# Side-chain preferences of a minibinder against a 4Fe-4S ferredoxin-type protein

A helical phenylalanine, with a tyrosine beside it, distinguishes the site examined here on a 4Fe-4S ferredoxin-type domain-containing protein. A 94-residue minibinder lays its first helix over this aromatic pair and its second along a strand that runs from hydrophobic to acidic residues.

Target sequence: MSETNKKTKVFFPVIAKEECKGCERCVTACPKSVLRMESGLNAMGHPHAVYIGEACTGCGACFYSCPEPGAITIIEESDDDEKKERK

Starting binder sequence: SRRRRAYYFARNLYRNQKYYYEKIKNGEDARESRRIMRLSARIQLEYLRRLLKEAGLGEIDVDVEELRELAKNNPEELVRRLKEIREKVAEKLN

Predicted structure:
Amino acid sequence: MSETNKKTKVFFPVIAKEECKGCERCVTACPKSVLRMESGLNAMGHPHAVYIGEACTGCGACFYSCPEPGAITIIEESDDDEKKERK
Amino acid sequence: SRRRRAYYFARNLYRNQKYYYEKIKNGEDARESRRIMRLSARIQLEYLRRLLKEAGLGEIDVDVEELRELAKNNPEELVRRLKEIREKVAEKLN
Repeated sequence: MSETNKKTKVFFPVIAKEECKGCERCVTACPKSVLRMESGLNAMGHPHAVYIGEACTGCGACFYSCPEPGAITIIEESDDDEKKERK
Repeated sequence: SRRRRAYYFARNLYRNQKYYYEKIKNGEDARESRRIMRLSARIQLEYLRRLLKEAGLGEIDVDVEELRELAKNNPEELVRRLKEIREKVAEKLN
């Protein structure tokens, strides 16, 4: 499949480190296992999730499972978004 | 239930976008917060629309392109519209 003319979307979770309370639900929920708990603690003394893979499909399972508002979301980037971000 | 799942997603979407909007208002990482709101909006809104249709709530209007443009141009209005959508879904939970 040619990659040049198809809009390829890249998805990845964004974790607001200081909002995560370390419940691990997002790690458990991810069907592609692209999340891990960081070994260090955030400023509030909680372990937090990090994105360590590259196979996120944008399914939203981590976002749906997280009990903390704003701790995790999914962003979608495409080649068109890169062009719009140029100044 | 499918309706409860749609409600939880609508609630979390509202909370997530509001979180980043509040950072924009406070001037805390405003550029990155605007970027996250803009780049997360489409996939989350598409999923919400799909969940609503699957729950028999397709009459609740989620105009993905309109709301996505609000993420870029008027994030305060996006947050307000998401709150309204959450409330409409809540009314349907019985």

All structures and binding effects described here are predicted rather than measured. Every mutation is made in the binder, and each mutant is built on, and compared with, the best design so far.

## Aspartate in place of Leu39

Leu39, in the second helix, rests against target Ile75 and Glu77 and forms a backbone hydrogen bond with Glu76. The binder with aspartate here is expected to bind about as avidly as the starting design. Packing on Glu77 disappears, but the other contacts survive and may be sufficient.

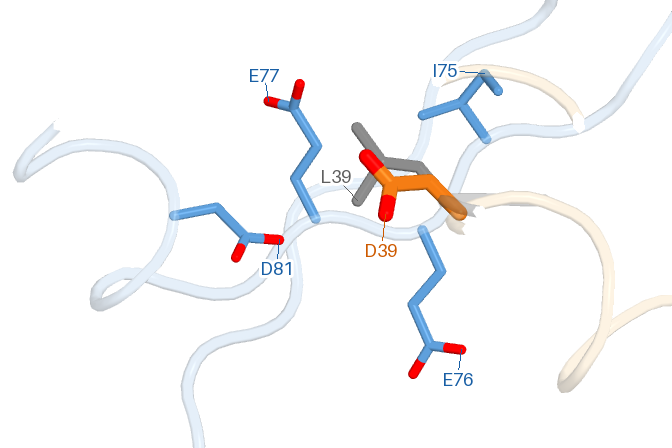
Aspartate (orange) in place of Leu39 (gray), with target Ile75, Glu76, Glu77 and Asp81 in blue. These views use one predicted model apiece and draw its polar contacts as dashes; the text counts only contacts that most of the models share.

## Leucine in place of Ser40

The neighbouring Ser40 lies against target Ile75. Should leucine replace it, recognition of the target is predicted to deteriorate. No reliable pose emerges, which suggests that the larger side chain lacks room beside the strand.

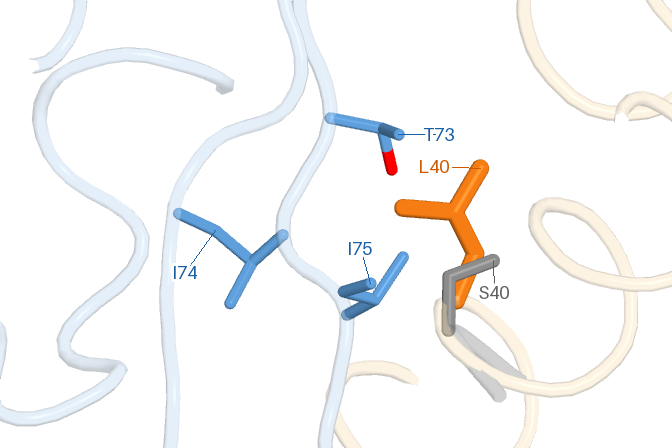
Leucine in place of Ser40, overlaid on the earlier pose, with target Thr73, Ile74 and Ile75.

## Tyrosine in place of Ser40

Tyrosine puts an aromatic ring where Ser40 meets target Ile75. The computed affinity trails that of the starting design by a wide margin. The binder again cannot be placed with confidence, and the rigid ring is probably harder to accommodate than leucine.

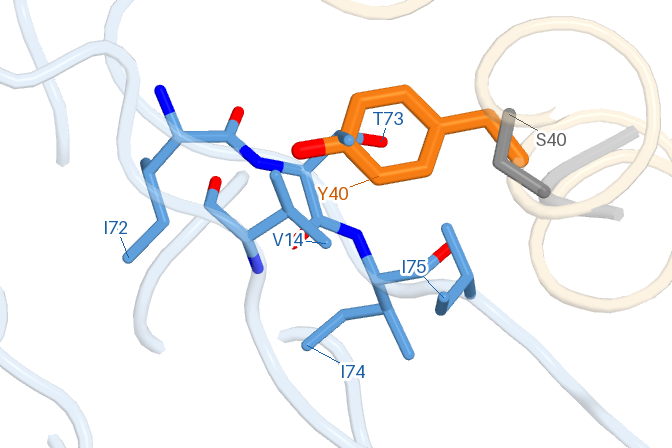
Tyrosine in place of Ser40, overlaid on the earlier pose, with target Val14 and Ile72 to Ile75.

## Methionine in place of Arg31

Arg31, in the second helix, has no lasting contact with the target. Methionine in its place has essentially no effect on predicted binding. It too finds no steady partner, which probably explains the tolerance, although binder Ile43 loses touch with target Ile74.

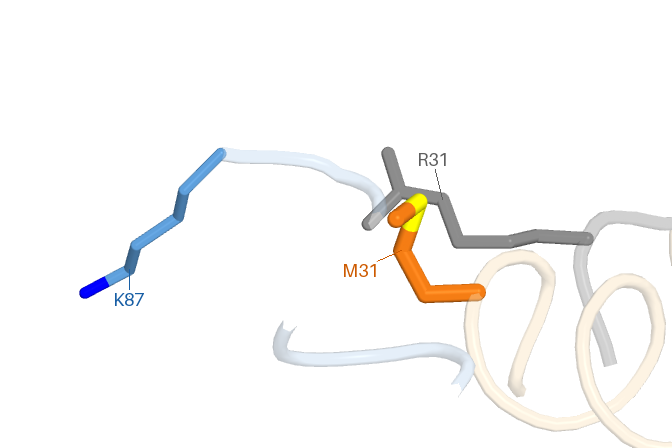
Methionine in place of Arg31, with target Lys87.

## Isoleucine in place of Ser40

This mutant replaces Ser40, next to target Ile75, with β-branched isoleucine. When binding is modelled, the result is a loss relative to the starting design. The pose is uncertain, but crowding would fit all three larger replacements.

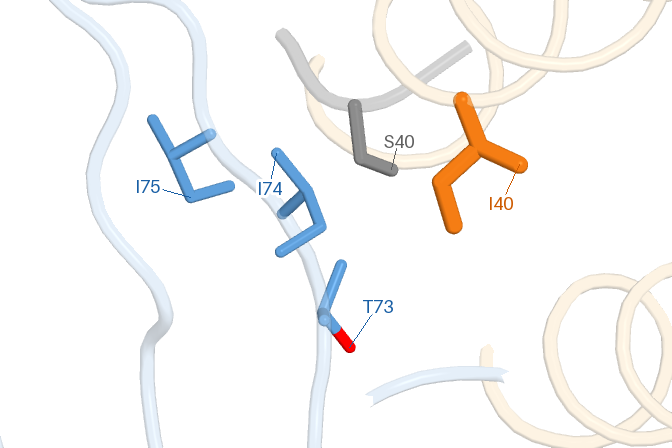
Isoleucine in place of Ser40, with target Thr73, Ile74 and Ile75.

## Leucine in place of Ile43

Ile43, in the second helix, nestles among target Phe11, Gly58 and Ile74. With leucine here, the binder is predicted to hold the target about as avidly as before. Leucine reaches only Ile74, so the other contacts appear dispensable. The starting design is retained.

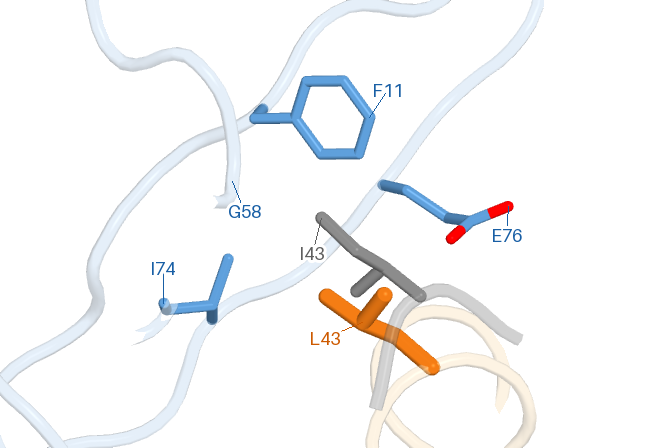
Leucine in place of Ile43, with target Phe11, Gly58, Ile74 and Glu76.

## Histidine in place of Gln44

Gln44, in the second helix, hydrogen-bonds to target Thr73. Should histidine be introduced, recognition is expected to improve. Histidine keeps that bond and also packs against target Phe63, plausibly because its ring combines polar atoms with a flat face. Elsewhere, binder Asn12 gains a hydrogen bond to the Phe63 backbone, binder Arg38 a salt bridge to target Asp81, and binder Ser40 a contact with Thr73. His44 is carried forward.

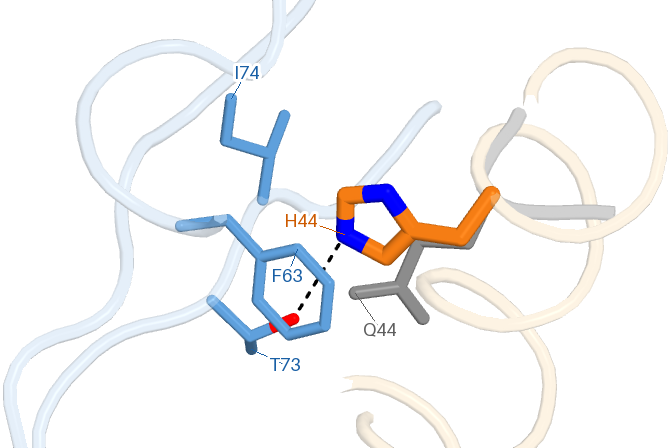
Histidine in place of Gln44, with target Phe63, Thr73 and Ile74.

## Valine in place of Ile36

Valine shortens Ile36, a second-helix residue that touches target Val14. The predicted affinity falls below that of the best design so far. Valine contacts target Ile75 instead, suggesting that isoleucine's extra carbon is useful for reaching Val14.

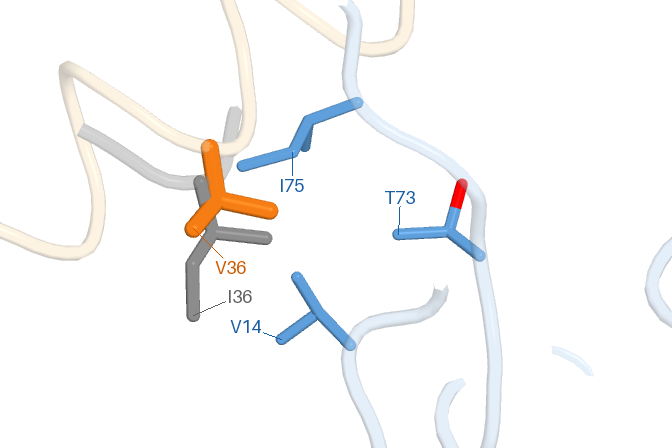
Valine in place of Ile36, with target Val14, Thr73 and Ile75.

## Serine in place of Tyr19

The binder's Tyr19, in the first helix, lies across target Glu19 and Gly70. Serine here weakens modelled binding. It makes no persistent contact, and binder Asn12 loses its bond to the backbone of target Phe63. A hydroxyl on so short a side chain apparently cannot substitute for the ring.

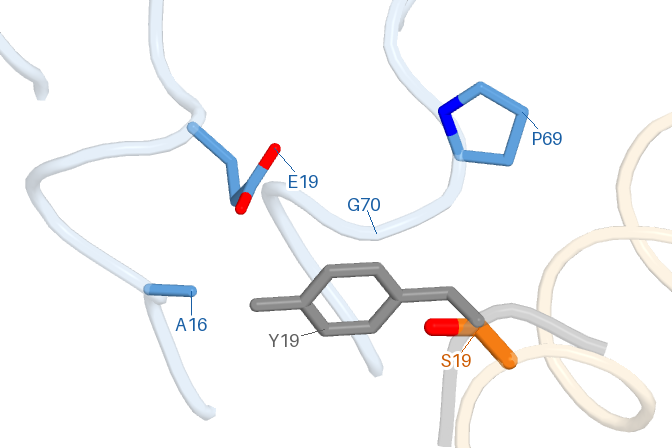
Serine in place of Tyr19, with target Ala16, Glu19, Pro69 and Gly70.

## Proline in place of Ile43

Proline replaces Ile43, which contacts target Phe11, Gly58 and Ile74. The computed result for binding is approximate parity with the best design so far. Proline touches target Glu76 instead. Binder Ile36 and His44 gain packing along the target strand, while binder Asn12, Ser40 and Arg42 lose contacts. These changes may offset one another, despite proline's tendency to distort helices, and Ile43 stays.

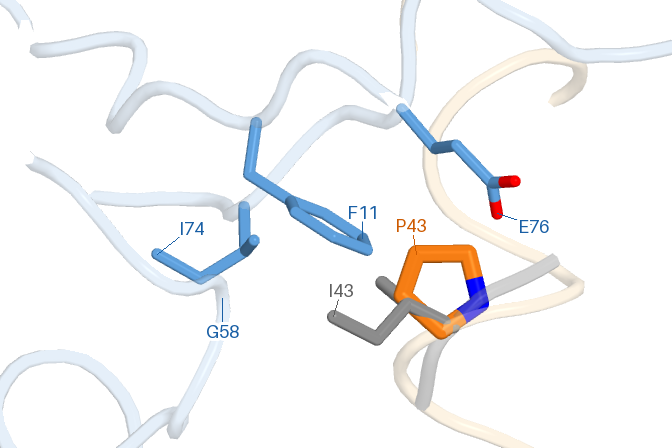
Proline in place of Ile43, with target Phe11, Gly58, Ile74 and Glu76.

## Threonine in place of Tyr19

Threonine puts a small, branched side chain where Tyr19 covers target Glu19 and Gly70. This mutant is predicted to bind far less avidly than the best design so far, and it yields no dependable pose. As with serine, loss of the ring is the likely cause, perhaps compounded by β-branching within a helix.

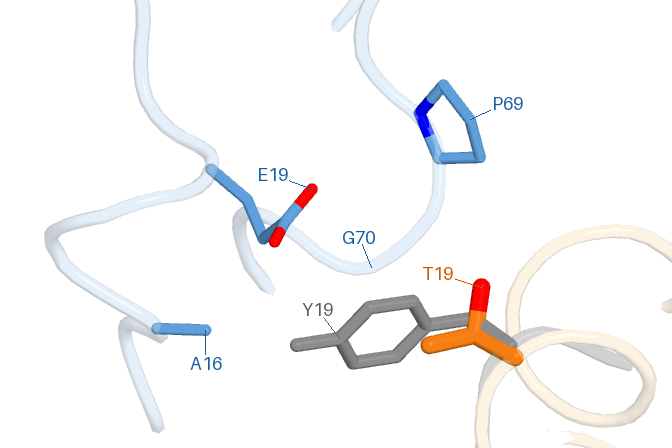
Threonine in place of Tyr19, overlaid on the earlier pose, with target Ala16, Glu19, Pro69 and Gly70.

## Methionine in place of His44

His44 leans on target Phe63 and hydrogen-bonds to Thr73. Should methionine take its place, predicted recognition continues almost unaltered. Methionine retains only the Phe63 contact, suggesting that this packing matters more than the hydrogen bond. Binder Asn12 also loses its bonds to the target backbone, and binder Leu13 its contact with Phe63. His44 is kept.

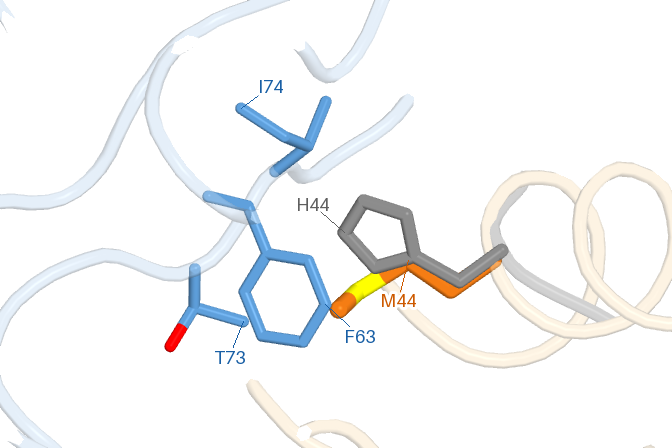
Methionine in place of His44, with target Phe63, Thr73 and Ile74.

## Isoleucine in place of Ser40, alongside His44

With His44 present, Ser40 sits against target Thr73. The modelled affinity conferred by isoleucine falls far short of that of the best design so far. No trustworthy pose is found, again consistent with a gap too narrow for a bulky residue.

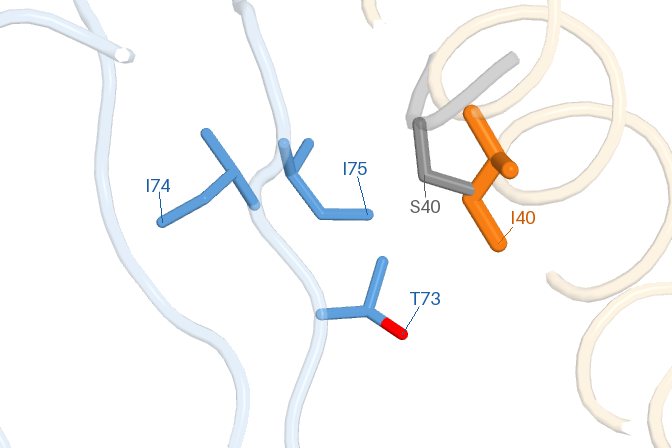
Isoleucine in place of Ser40, with target Thr73, Ile74 and Ile75.

## Tyrosine in place of Phe9

Phe9, in the first helix, meets the target's aromatic pair, Phe63 and Tyr64. Tyrosine here improves predicted binding. It touches the same residues, and binder Ser40 loses its contact with target Thr73, so the contacts do not explain the gain. Tyr9 is carried forward with His44.

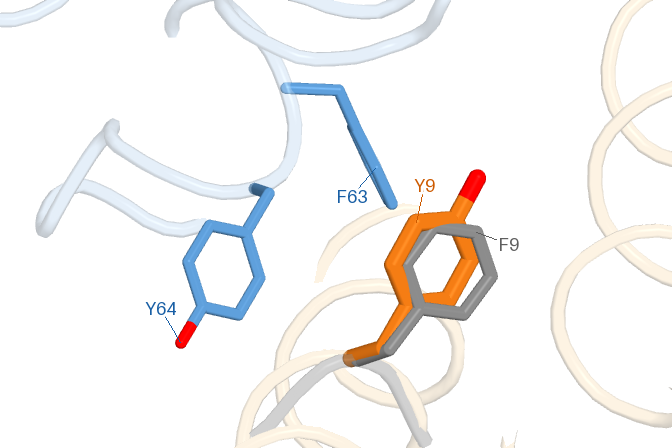
Tyrosine in place of Phe9, with target Phe63 and Tyr64.

## Tyrosine in place of Arg35

Tyrosine replaces Arg35, which forms salt bridges from the second helix to target Glu77 and Glu85. Modelled binding shows a large loss relative to the best design so far. Tyrosine finds no stable partner, the binder shifts, and its Arg42 lets go of target Glu76 and Asp81. The positive charge probably anchors the helix on this acidic surface.

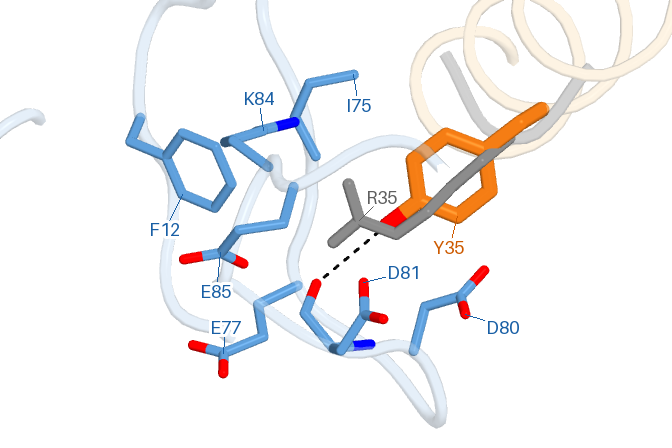
Tyrosine in place of Arg35, with target residues including Ile75, Glu77, Asp81 and Glu85.

## Methionine in place of Tyr47

Tyr47, in the second helix, packs against target Gly58 and Cys59 and hydrogen-bonds to the Gly58 backbone. The binder with methionine here is expected to bind more avidly than the best design so far. Methionine only grazes those residues, so added contact cannot account for the gain; a flexible side chain may simply sit more easily beside this loop. Met47 is carried forward.

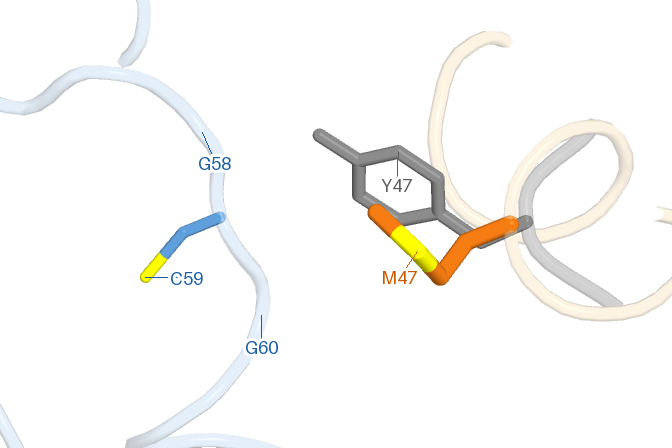
Methionine in place of Tyr47, with target Gly58, Cys59 and Gly60.

## Alanine in place of Tyr9

Tyr9 rests on target Phe63 and Tyr64. Should it become alanine, recognition is predicted to deteriorate sharply. Alanine touches only Tyr64, binder Arg5 and Tyr8 leave that residue, and binder Asn12 loses its bond to the Phe63 backbone. New hydrogen bonds from binder Asn16 and Tyr20 to target Thr73 do not compensate, suggesting that the ring seats the first helix.

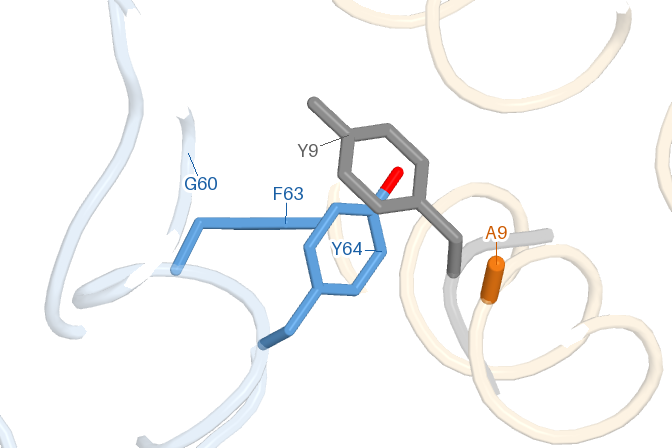
Alanine in place of Tyr9, with target Gly60, Phe63 and Tyr64.

## Tyrosine in place of His44

Tyrosine brings a larger ring to where His44 engages target Phe63 and Thr73. Its computed affinity lags far behind that of the best design so far. Tyrosine contacts target Phe63, Thr73 and Ile74 and bonds to the Ile74 backbone, while binder Asn16 and Tyr20 bond to Thr73. However, binder Asn12 and Arg42 lose hydrogen bonds to the target backbone, and binder Leu13 leaves Phe63. The ring seems to win local contacts at the expense of the wider fit.

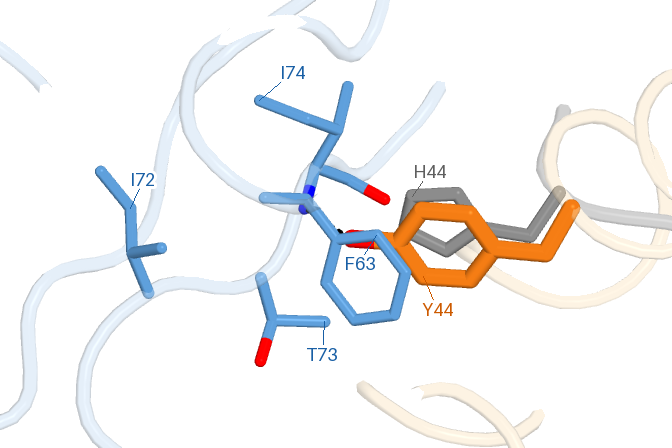
Tyrosine in place of His44, with target Phe63, Ile72, Thr73 and Ile74.

## The design with Tyr9, His44 and Met47

The best design overall carries tyrosine in place of Phe9, histidine in place of Gln44 and methionine in place of Tyr47. It is predicted to bind far better than the starting design, and its interface is modelled with confidence.

Final binder sequence: SRRRRAYYYARNLYRNQKYYYEKIKNGEDARESRRIMRLSARIHLEMLRRLLKEAGLGEIDVDVEELRELAKNNPEELVRRLKEIREKVAEKLN

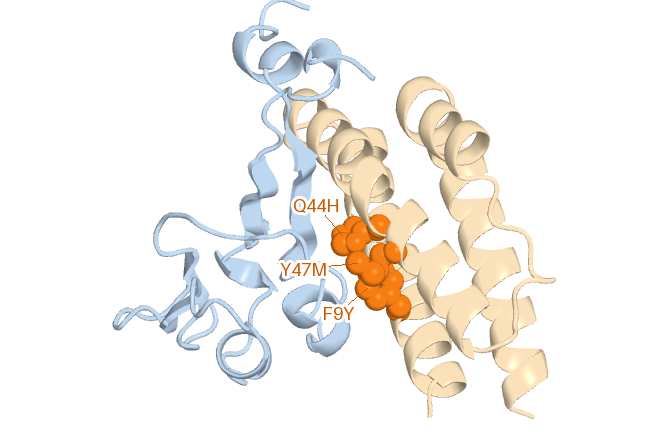
The final complex, with the target pale blue, the binder pale orange and the side chains that differ from the start as orange spheres.

On the binder's first helix, the predictions favor aromatic residues: tyrosine at position 9 against target Phe63 and Tyr64, and tyrosine at position 19 over target Glu19 and Gly70. Between them, binder Asn12, Arg15 and Asn16 hydrogen-bond to the target backbone, although no mutant tests them directly.

On the second helix, they favor arginine at position 35 facing the target's glutamates, isoleucine over valine at 36, and a small residue such as serine at 40. Position 44 suits a medium-sized side chain that reaches target Phe63, either histidine or methionine, and position 47 prefers methionine to tyrosine. Positions 31, 39 and 43 tolerate the replacements tried. The changes to avoid, by these predictions, are small residues at 9 or 19, loss of the charge at 35, added bulk at 40 and tyrosine at 44.